# Nanobody replacements at the surface of a bacterial sulfur carrier protein

The target was the sulfur carrier subunit of a bacterial molybdopterin synthase. Its site consisted mainly of strands and loops, with aromatic and aliphatic side chains grouped near a histidine.

Target sequence: MKIAFKLFASLADYLPAERKGNRVDLEVSSGTTVGELVRRFQVPERSAHLVLVNGVFVPAAERDRRTLADGDELAVWPPIAGG

Starting nanobody (VHH): EVQLVESGGGLVQAGGSLRLFCAASGFTSDVLMDAWLRQAPGKRREWVADILPDGSTSYADSVKDRFTISRDNAKNTVSLQMNSLKPEDTAIYFCARALQGNVLALYLGNGGFDYWGQGTQVTVSS

Predicted complex (target, then binder):
Amino acid sequence: MKIAFKLFASLADYLPAERKGNRVDLEVSSGTTVGELVRRFQVPERSAHLVLVNGVFVPAAERDRRTLADGDELAVWPPIAGG
Amino acid sequence: EVQLVESGGGLVQAGGSLRLFCAASGFTSDVLMDAWLRQAPGKRREWVADILPDGSTSYADSVKDRFTISRDNAKNTVSLQMNSLKPEDTAIYFCARALQGNVLALYLGNGGFDYWGQGTQVTVSS
């Protein structure tokens, strides 16, 4: 399945060279979770402060069971500007 | 008639404590983030603390371990406990709220929030 992965502010540094700005388009296997994808790009857990799927907030406790679907957009922001 | 109203500001001596309150009313949409920001004279407005719907918080380095943001769902209030206050904490403090769907504006800098309170002055004397 295909998803869009976006990392904002300082988190954009975790994206690979083929990124387009703060976005990379990915093919992932069925059953891939939000938490798995964040860890795959080595984003530290505490740096993943605001996490949205299609603009809808995903609580930290739900990330490891929140599966992604074809066409989803996963966006992650760090802690506020001090972080 | 959506409204955020701050209270609890005032004059306090350095080393002291103050608690700010933000009363929210008239909201019907899901909240994405509540935050406190502050603006000192001649400076840009800066992000102080925020709280997410699951209770996760973050803080600016300058206030970490001294300030605590919290939310009381029963009273529909967001508060900021400020301990060990310093003269450099002197500012107008604003509460602000972002609703679901307002994600990009939050990190574009000034005023990414959908709603703002009027501000409350905090003055810390030496």

Residues are numbered sequentially along each chain, not by an antibody scheme. All structures and effects described here came from computation, not experiment.

At the start, the binder's CDR2 lay against target His49, Leu50 and Phe57, while CDR3 reached target Phe8, Leu52 and Trp77. Binder Leu32 in CDR1 shared the Leu50 and Phe57 patch, and framework Trp47 rested on target Ile80. Each design was made from, and compared with, the best one so far, called the template.

## 1. L52Y+V103N

With L52Y+V103N, the modelled interaction got much weaker. Binder Leu52 had nestled against target His49, Leu50 and Phe57, and binder Val103 against target Leu52 and Trp77. The variant had no reliable pose. Tyrosine may have been too large for the leucine's place, or asparagine too polar for the valine's.

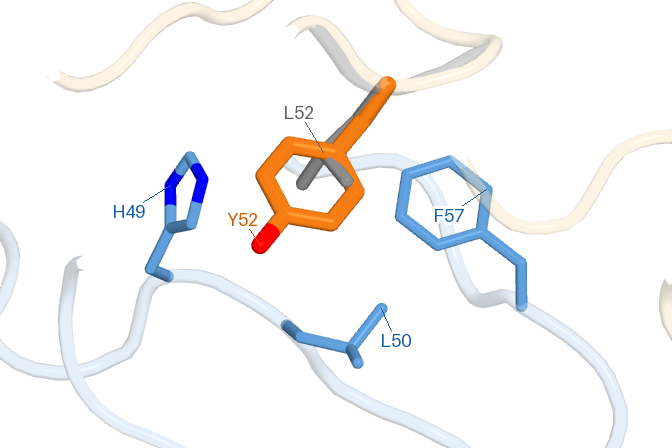
L52Y overlaid on the template's pose near target His49, Leu50 and Phe57, with the old side chain gray, the new one orange and target residues blue. Each close-up shows one of several predicted models, with close polar atoms joined by dashes; a bond that most other predictions lack is treated as absent in the text.

## 2. P53E+Y107I

P53E+Y107I was predicted to weaken binding. In the template, binder Pro53 touched target Phe57, while binder Tyr107 lay against target Trp77 and hydrogen-bonded to the Pro78 backbone. The new arrangement was uncertain, but isoleucine has neither tyrosine's ring nor its hydroxyl, and glutamate was probably a poor neighbour for a phenyl ring.

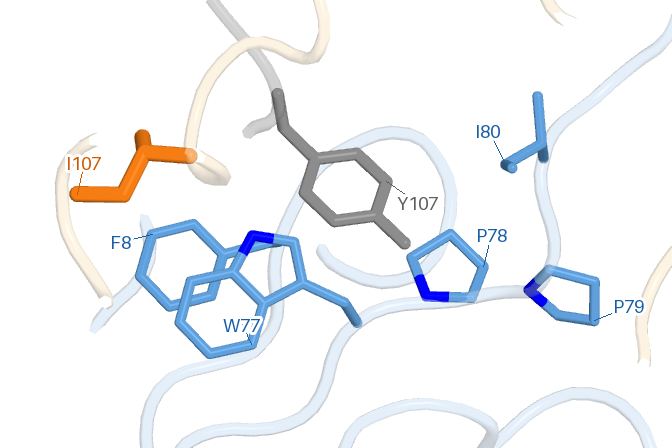
Y107I beside target Phe8, Trp77, Pro78, Pro79 and Ile80.

## 3. D50K

D50K made the modelled interaction far weaker. Binder Asp50 had formed a hydrogen bond with target His49 and leaned on Ile80. Lysine gave no dependable pose. Its long, positive side chain probably could not stand in for a short hydrogen-bond acceptor beside the histidine.

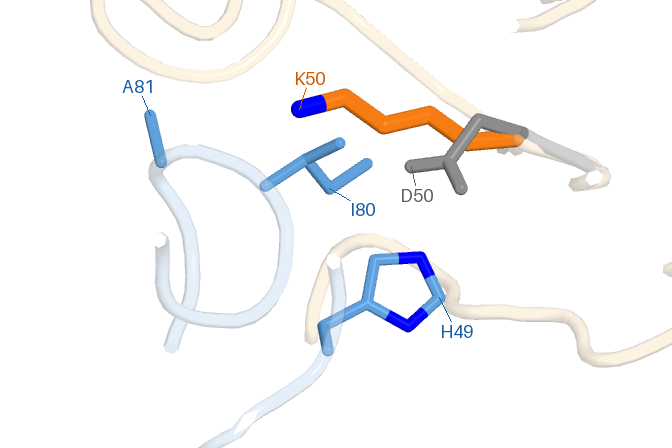
D50K on the template's pose, with target His49, Ile80 and Ala81.

## 4. D54Y+S58T

Predicted binding weakened sharply with D54Y+S58T. Binder Asp54 had contacted target Phe57 and Pro59 and hydrogen-bonded to the Ala60 backbone. Binder Ser58 had hydrogen-bonded to target His49 and touched Pro79. The variant could not be placed with confidence, perhaps because a ring or an extra methyl group crowded one of these polar contacts.

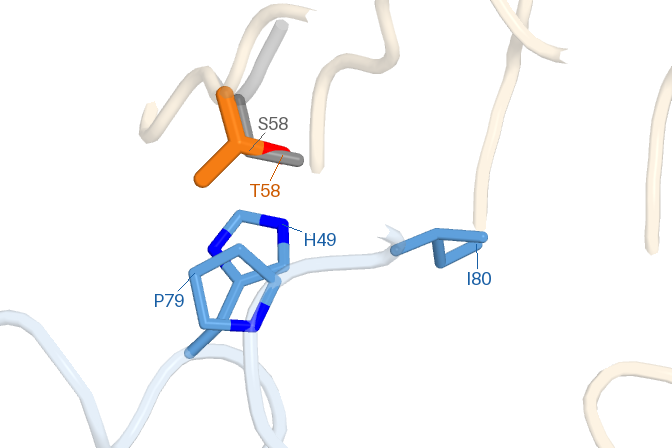
S58T next to target His49, Pro79 and Ile80.

## 5. L52W+S58N

L52W+S58N left the modelled interaction much weaker. Binder Leu52 and Ser58 had both bordered target His49, and no convincing pose emerged once both were enlarged. Crowding around the histidine was a plausible cause, although the blame could not be divided between the replacements.

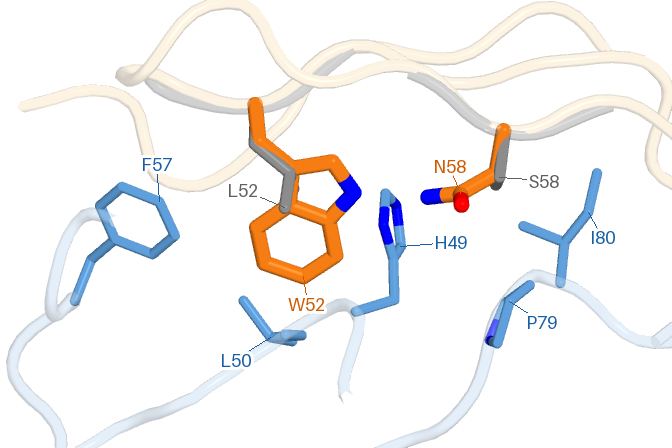
L52W+S58N on the template's pose, with target His49, Leu50, Phe57, Pro79 and Ile80.

## 6. V103K

V103K left predicted binding about unchanged, and the template was kept. Binder Val103 had touched target Leu52 and Trp77, whereas lysine found no stable partner. Binder Leu104 also lost target Phe8, and binder Tyr107 lost its contacts with target Trp77 and Pro78. The contacts did not explain why these losses cost so little.

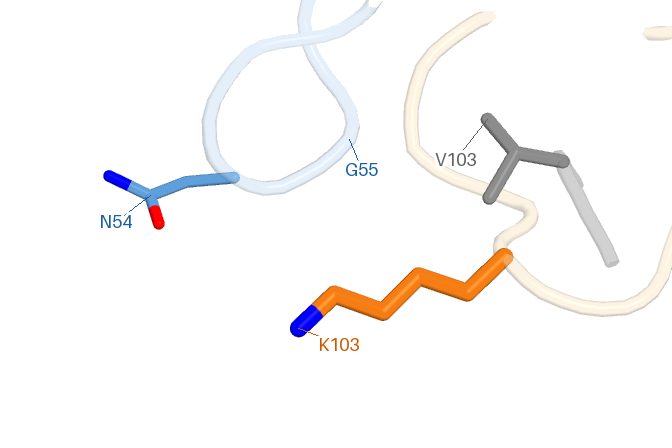
V103K near target Asn54 and Gly55, with the template overlaid on the new pose.

## 7. D50N+L104P

The modelled interaction got stronger with D50N+L104P, which became the template. Binder Asn50 kept the hydrogen bond to target His49 but no longer rested on Ile80. Binder Pro104 only grazed target Trp77, where leucine had contacted Phe8. Elsewhere, binder Ser58 gained contact with target Ile80, and framework Asp61 with target Gly82.

The bond to the histidine evidently needed no negative charge. A closer fit along the target's C-terminal loop may have supplied the gain, but neither replacement was tested alone.

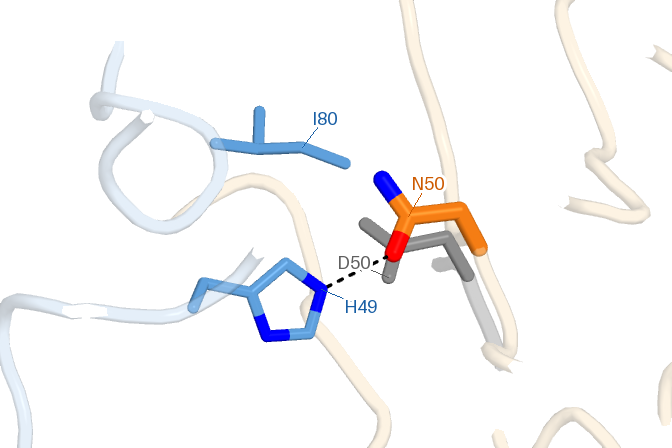
D50N beside target His49 and Ile80.

## 8. N50I

N50I was predicted to weaken binding greatly. Binder Asn50 had hydrogen-bonded to target His49, which an isoleucine side chain cannot do, and the variant had no trustworthy pose. Together with D50K, this suggested that the position needed a compact polar partner for the histidine, despite the hydrophobic Ile80 nearby on the target.

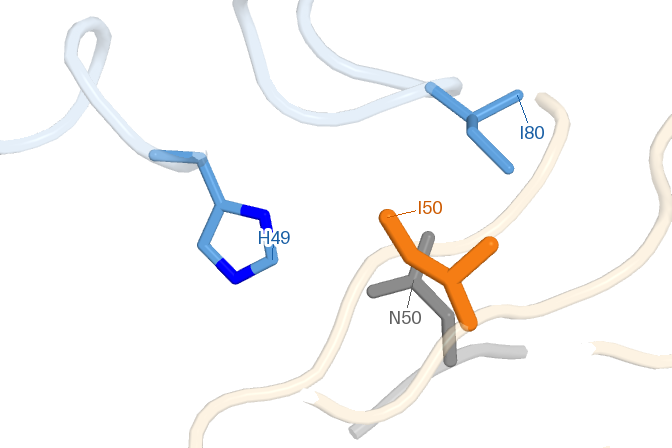
N50I with target His49 and Ile80.

## 9. L32V

L32V strengthened the modelled interaction and was carried forward. Binder Leu32 had lain against target Leu50 and Phe57, while the shorter valine met target Leu52 instead. Binder Gln100 gained contact with target Val56, and binder Leu106 with target Trp77. Trimming this CDR1 side chain while keeping it hydrophobic may have let CDR3 settle closer.

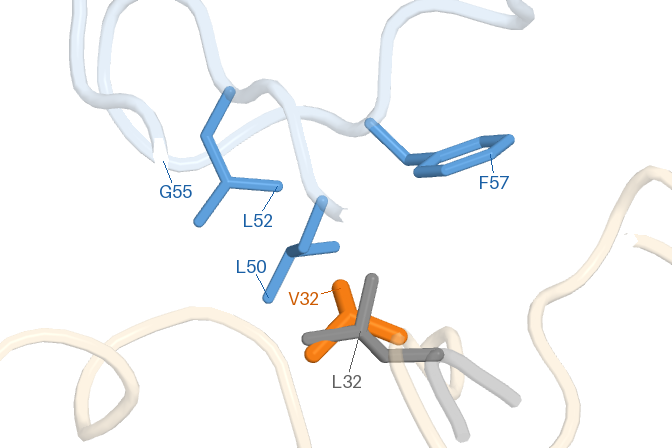
L32V among target Leu50, Leu52, Gly55 and Phe57.

## 10. Q100P+P104D

Q100P+P104D was predicted to strengthen binding, and both replacements entered the template. Binder Pro100 sat against target Gly55, where glutamine had touched Val56. At binder position 104, a glancing contact with target Trp77 gave way to a salt bridge with Lys6 and packing against Phe8. The backbone hydrogen bond with target Trp77 passed from binder Leu106 to Val103, and binder Tyr107 reached target Ala9.

Aspartate complemented the lysine's charge, and moving the proline may have reshaped CDR3 favorably. Their separate shares were not resolved here.

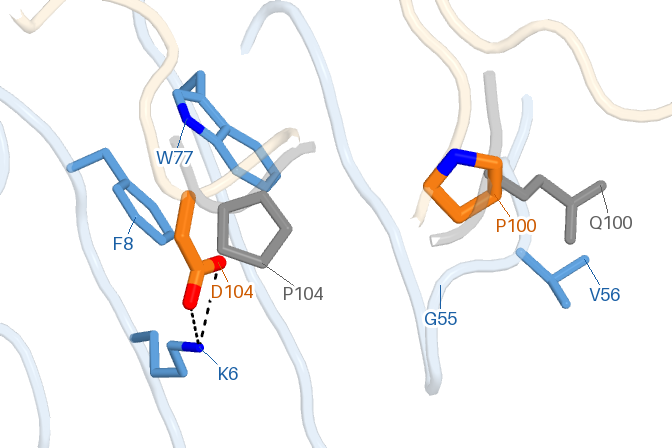
Q100P+P104D with target Lys6, Phe8, Gly55, Val56 and Trp77.

## 11. S58A+P100Q

With S58A+P100Q, the modelled interaction got weaker. Binder Ala58 still touched target His49, Pro79 and Ile80, but lacked the hydrogen bond that serine by now made to the Ile80 backbone. Binder Gln100 merely brushed target Gly55, Val56 and Phe57.

Although binder Asn50 gained a hydrogen bond to the target's Pro79 backbone, Val103 lost its bond with target Trp77 and Tyr107 lost target Ala9. The missing hydroxyl, a looser CDR3 or both could have been responsible.

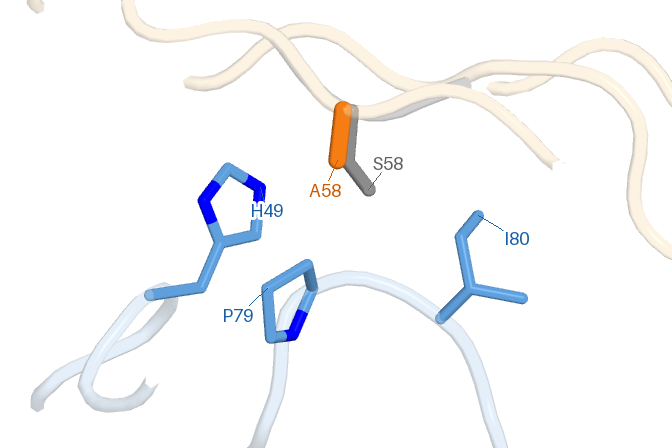
S58A against target His49, Pro79 and Ile80.

## 12. N50D+D54G

N50D+D54G weakened predicted binding by a wide margin. Binder Asp50 retained the hydrogen bond to target His49. Binder Gly54, however, hardly reached target Phe57, and lost both the Pro59 contact and the bond to the Ala60 backbone. That looked costly, but binder Ser58 also lost its packing against target Ile80, so the reversal at position 50 may have contributed.

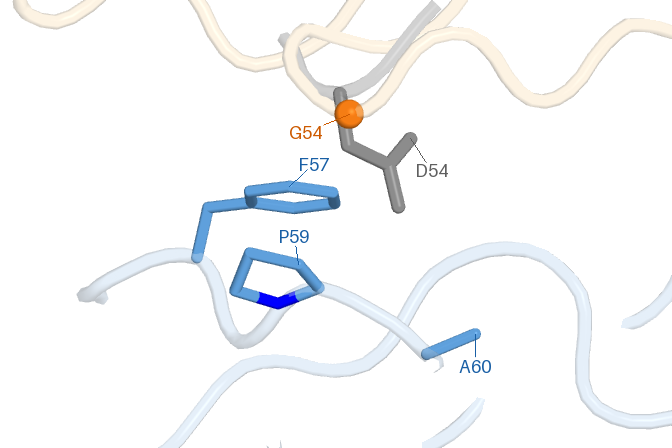
D54G near target Phe57, Pro59 and Ala60.

## 13. N50M+S58R

The modelled interaction got far weaker with N50M+S58R. Binder Asn50 and Ser58 had made hydrogen bonds to target His49 and the Ile80 backbone, respectively. No credible pose was found for the variant. Methionine lacks asparagine's amide, and arginine was probably too long for the space that serine occupied.

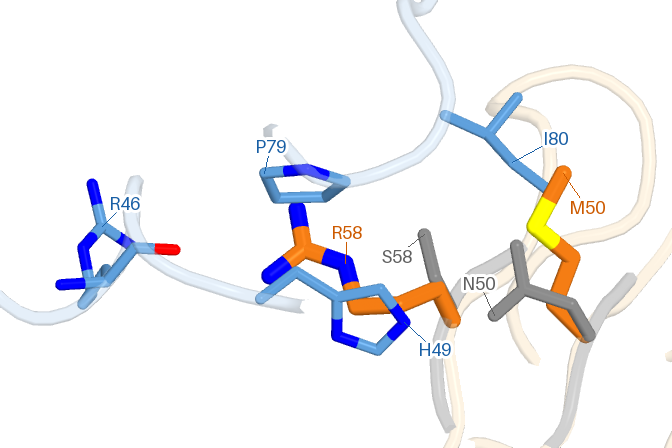
N50M+S58R on the template's pose, with target Arg46, His49, Pro79 and Ile80.

## 14. L106A+Y107F

L106A+Y107F was predicted to weaken binding severely. Both binder residues had covered target Trp77, and Tyr107 had also touched target Ala9 and Pro78, hydrogen-bonding to the latter's backbone. The variant's placement was uncertain. Alanine offered less hydrophobic surface and phenylalanine no hydroxyl, and either loss could have mattered.

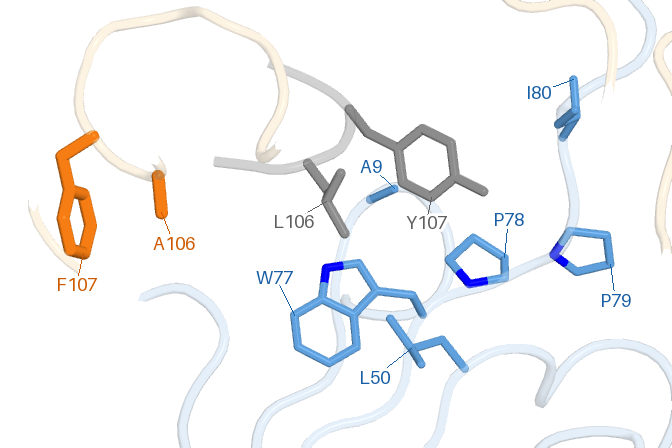
L106A+Y107F on the template's pose, with target residues including Ala9, Trp77 and Pro78.

## 15. P53T+S58G

After P53T+S58G, the modelled interaction was much weaker. Binder Pro53 had rested on target Phe57, and binder Ser58 on target His49, Pro79 and Ile80. No reliable pose remained. Both replacements allow more backbone freedom, so CDR2 may have lost its shape as well as side-chain contacts.

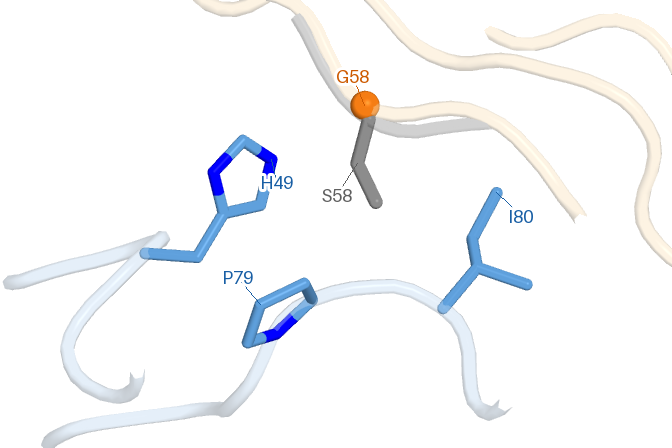
S58G on the template's pose, beside target His49, Pro79 and Ile80.

## 16. P53E+P100H

Predicted binding became far weaker with P53E+P100H. The binder's Pro53 and Pro100 had met target Phe57 and Gly55, respectively, and the variant could not be positioned reliably. Compact, rigid rings may have suited these surfaces better than larger polar groups. P53E had also featured in design 2, but was not isolated in either case.

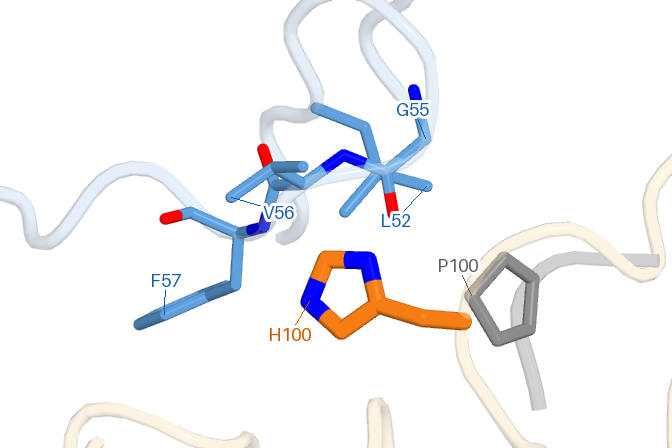
P100H on the template's pose, near target Leu52, Gly55, Val56 and Phe57.

## 17. L52H+Y59F

L52H+Y59F greatly weakened the modelled interaction. Binder Leu52 had fitted against target His49, Leu50 and Phe57, whereas binder Tyr59 only skimmed target Ile80. The new pose was uncertain. A polar ring in place of the well-packed leucine seemed the likelier cause, though the pair could not establish that.

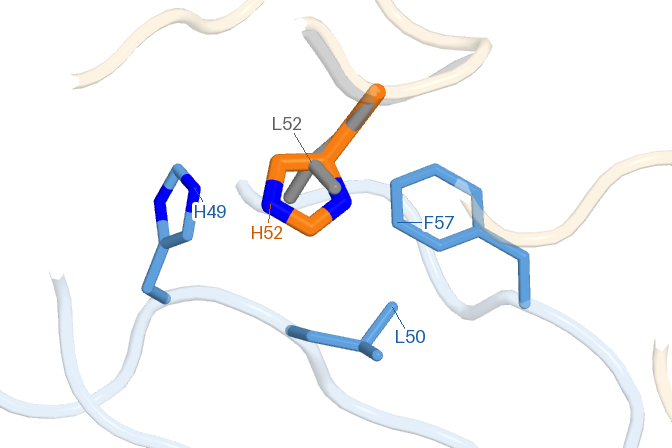
L52H on the template's pose, with target His49, Leu50 and Phe57.

## 18. Y59E

Y59E made little difference to predicted binding, so the template stayed. Tyrosine and glutamate at this binder position both made only marginal contact with target Ile80. The side chain probably lay too near the edge of the interface for even a new charge to matter much.

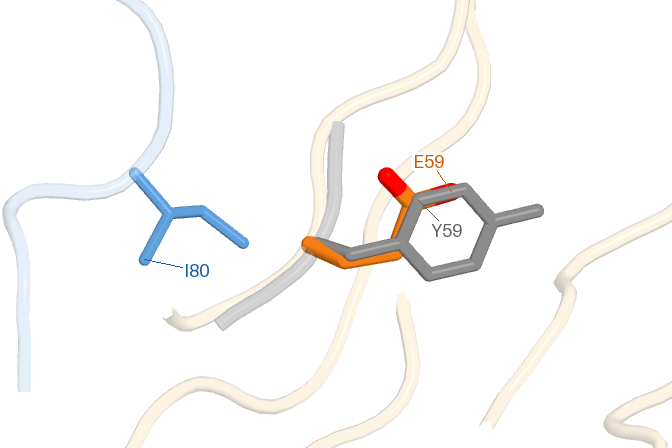
Y59E beside target Ile80.

## The overall best design and what the target favored

Design 10 was the best, carrying L32V+D50N+Q100P+L104D relative to the start. Its modelled interaction was far stronger than the starting nanobody's, and its interface was predicted with confidence.

Final sequence: EVQLVESGGGLVQAGGSLRLFCAASGFTSDVVMDAWLRQAPGKRREWVANILPDGSTSYADSVKDRFTISRDNAKNTVSLQMNSLKPEDTAIYFCARALPGNVDALYLGNGGFDYWGQGTQVTVSS

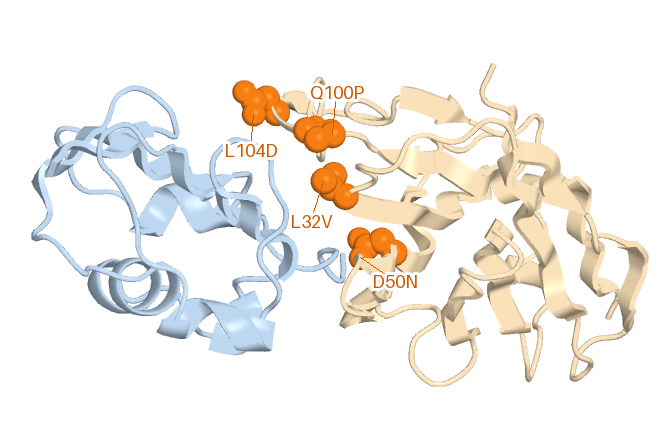
The whole final complex, with the target pale blue, the binder pale orange and side chains that differ from the start as orange spheres.

Around target His49, Phe57 and Ile80, the predictions favored a compact CDR2. That meant a short hydrogen-bonding residue such as Asn50, nonpolar Leu52 and Pro53 against the phenyl ring, and small polar Asp54 and Ser58 bonding to the target's backbone. Framework Trp47 and Asp61 added contacts along the target's C-terminal loop, and valine was preferred to leucine at binder position 32.

In CDR3, the favored combination put Pro100 against target Gly55, an acidic Asp104 beside target Lys6, and Val103, Leu106 and Tyr107 around target Trp77. Binder position 59 tolerated a charge, as did position 103 in the starting design, though neither gained from it.

The predictions argued most directly against lysine or isoleucine at binder position 50. They also disfavored rings at binder position 52, departures from serine at 58, and the loss of Pro53, Asp54, Pro100, Leu106 or Tyr107, although that evidence came from paired replacements and was less certain for any one position.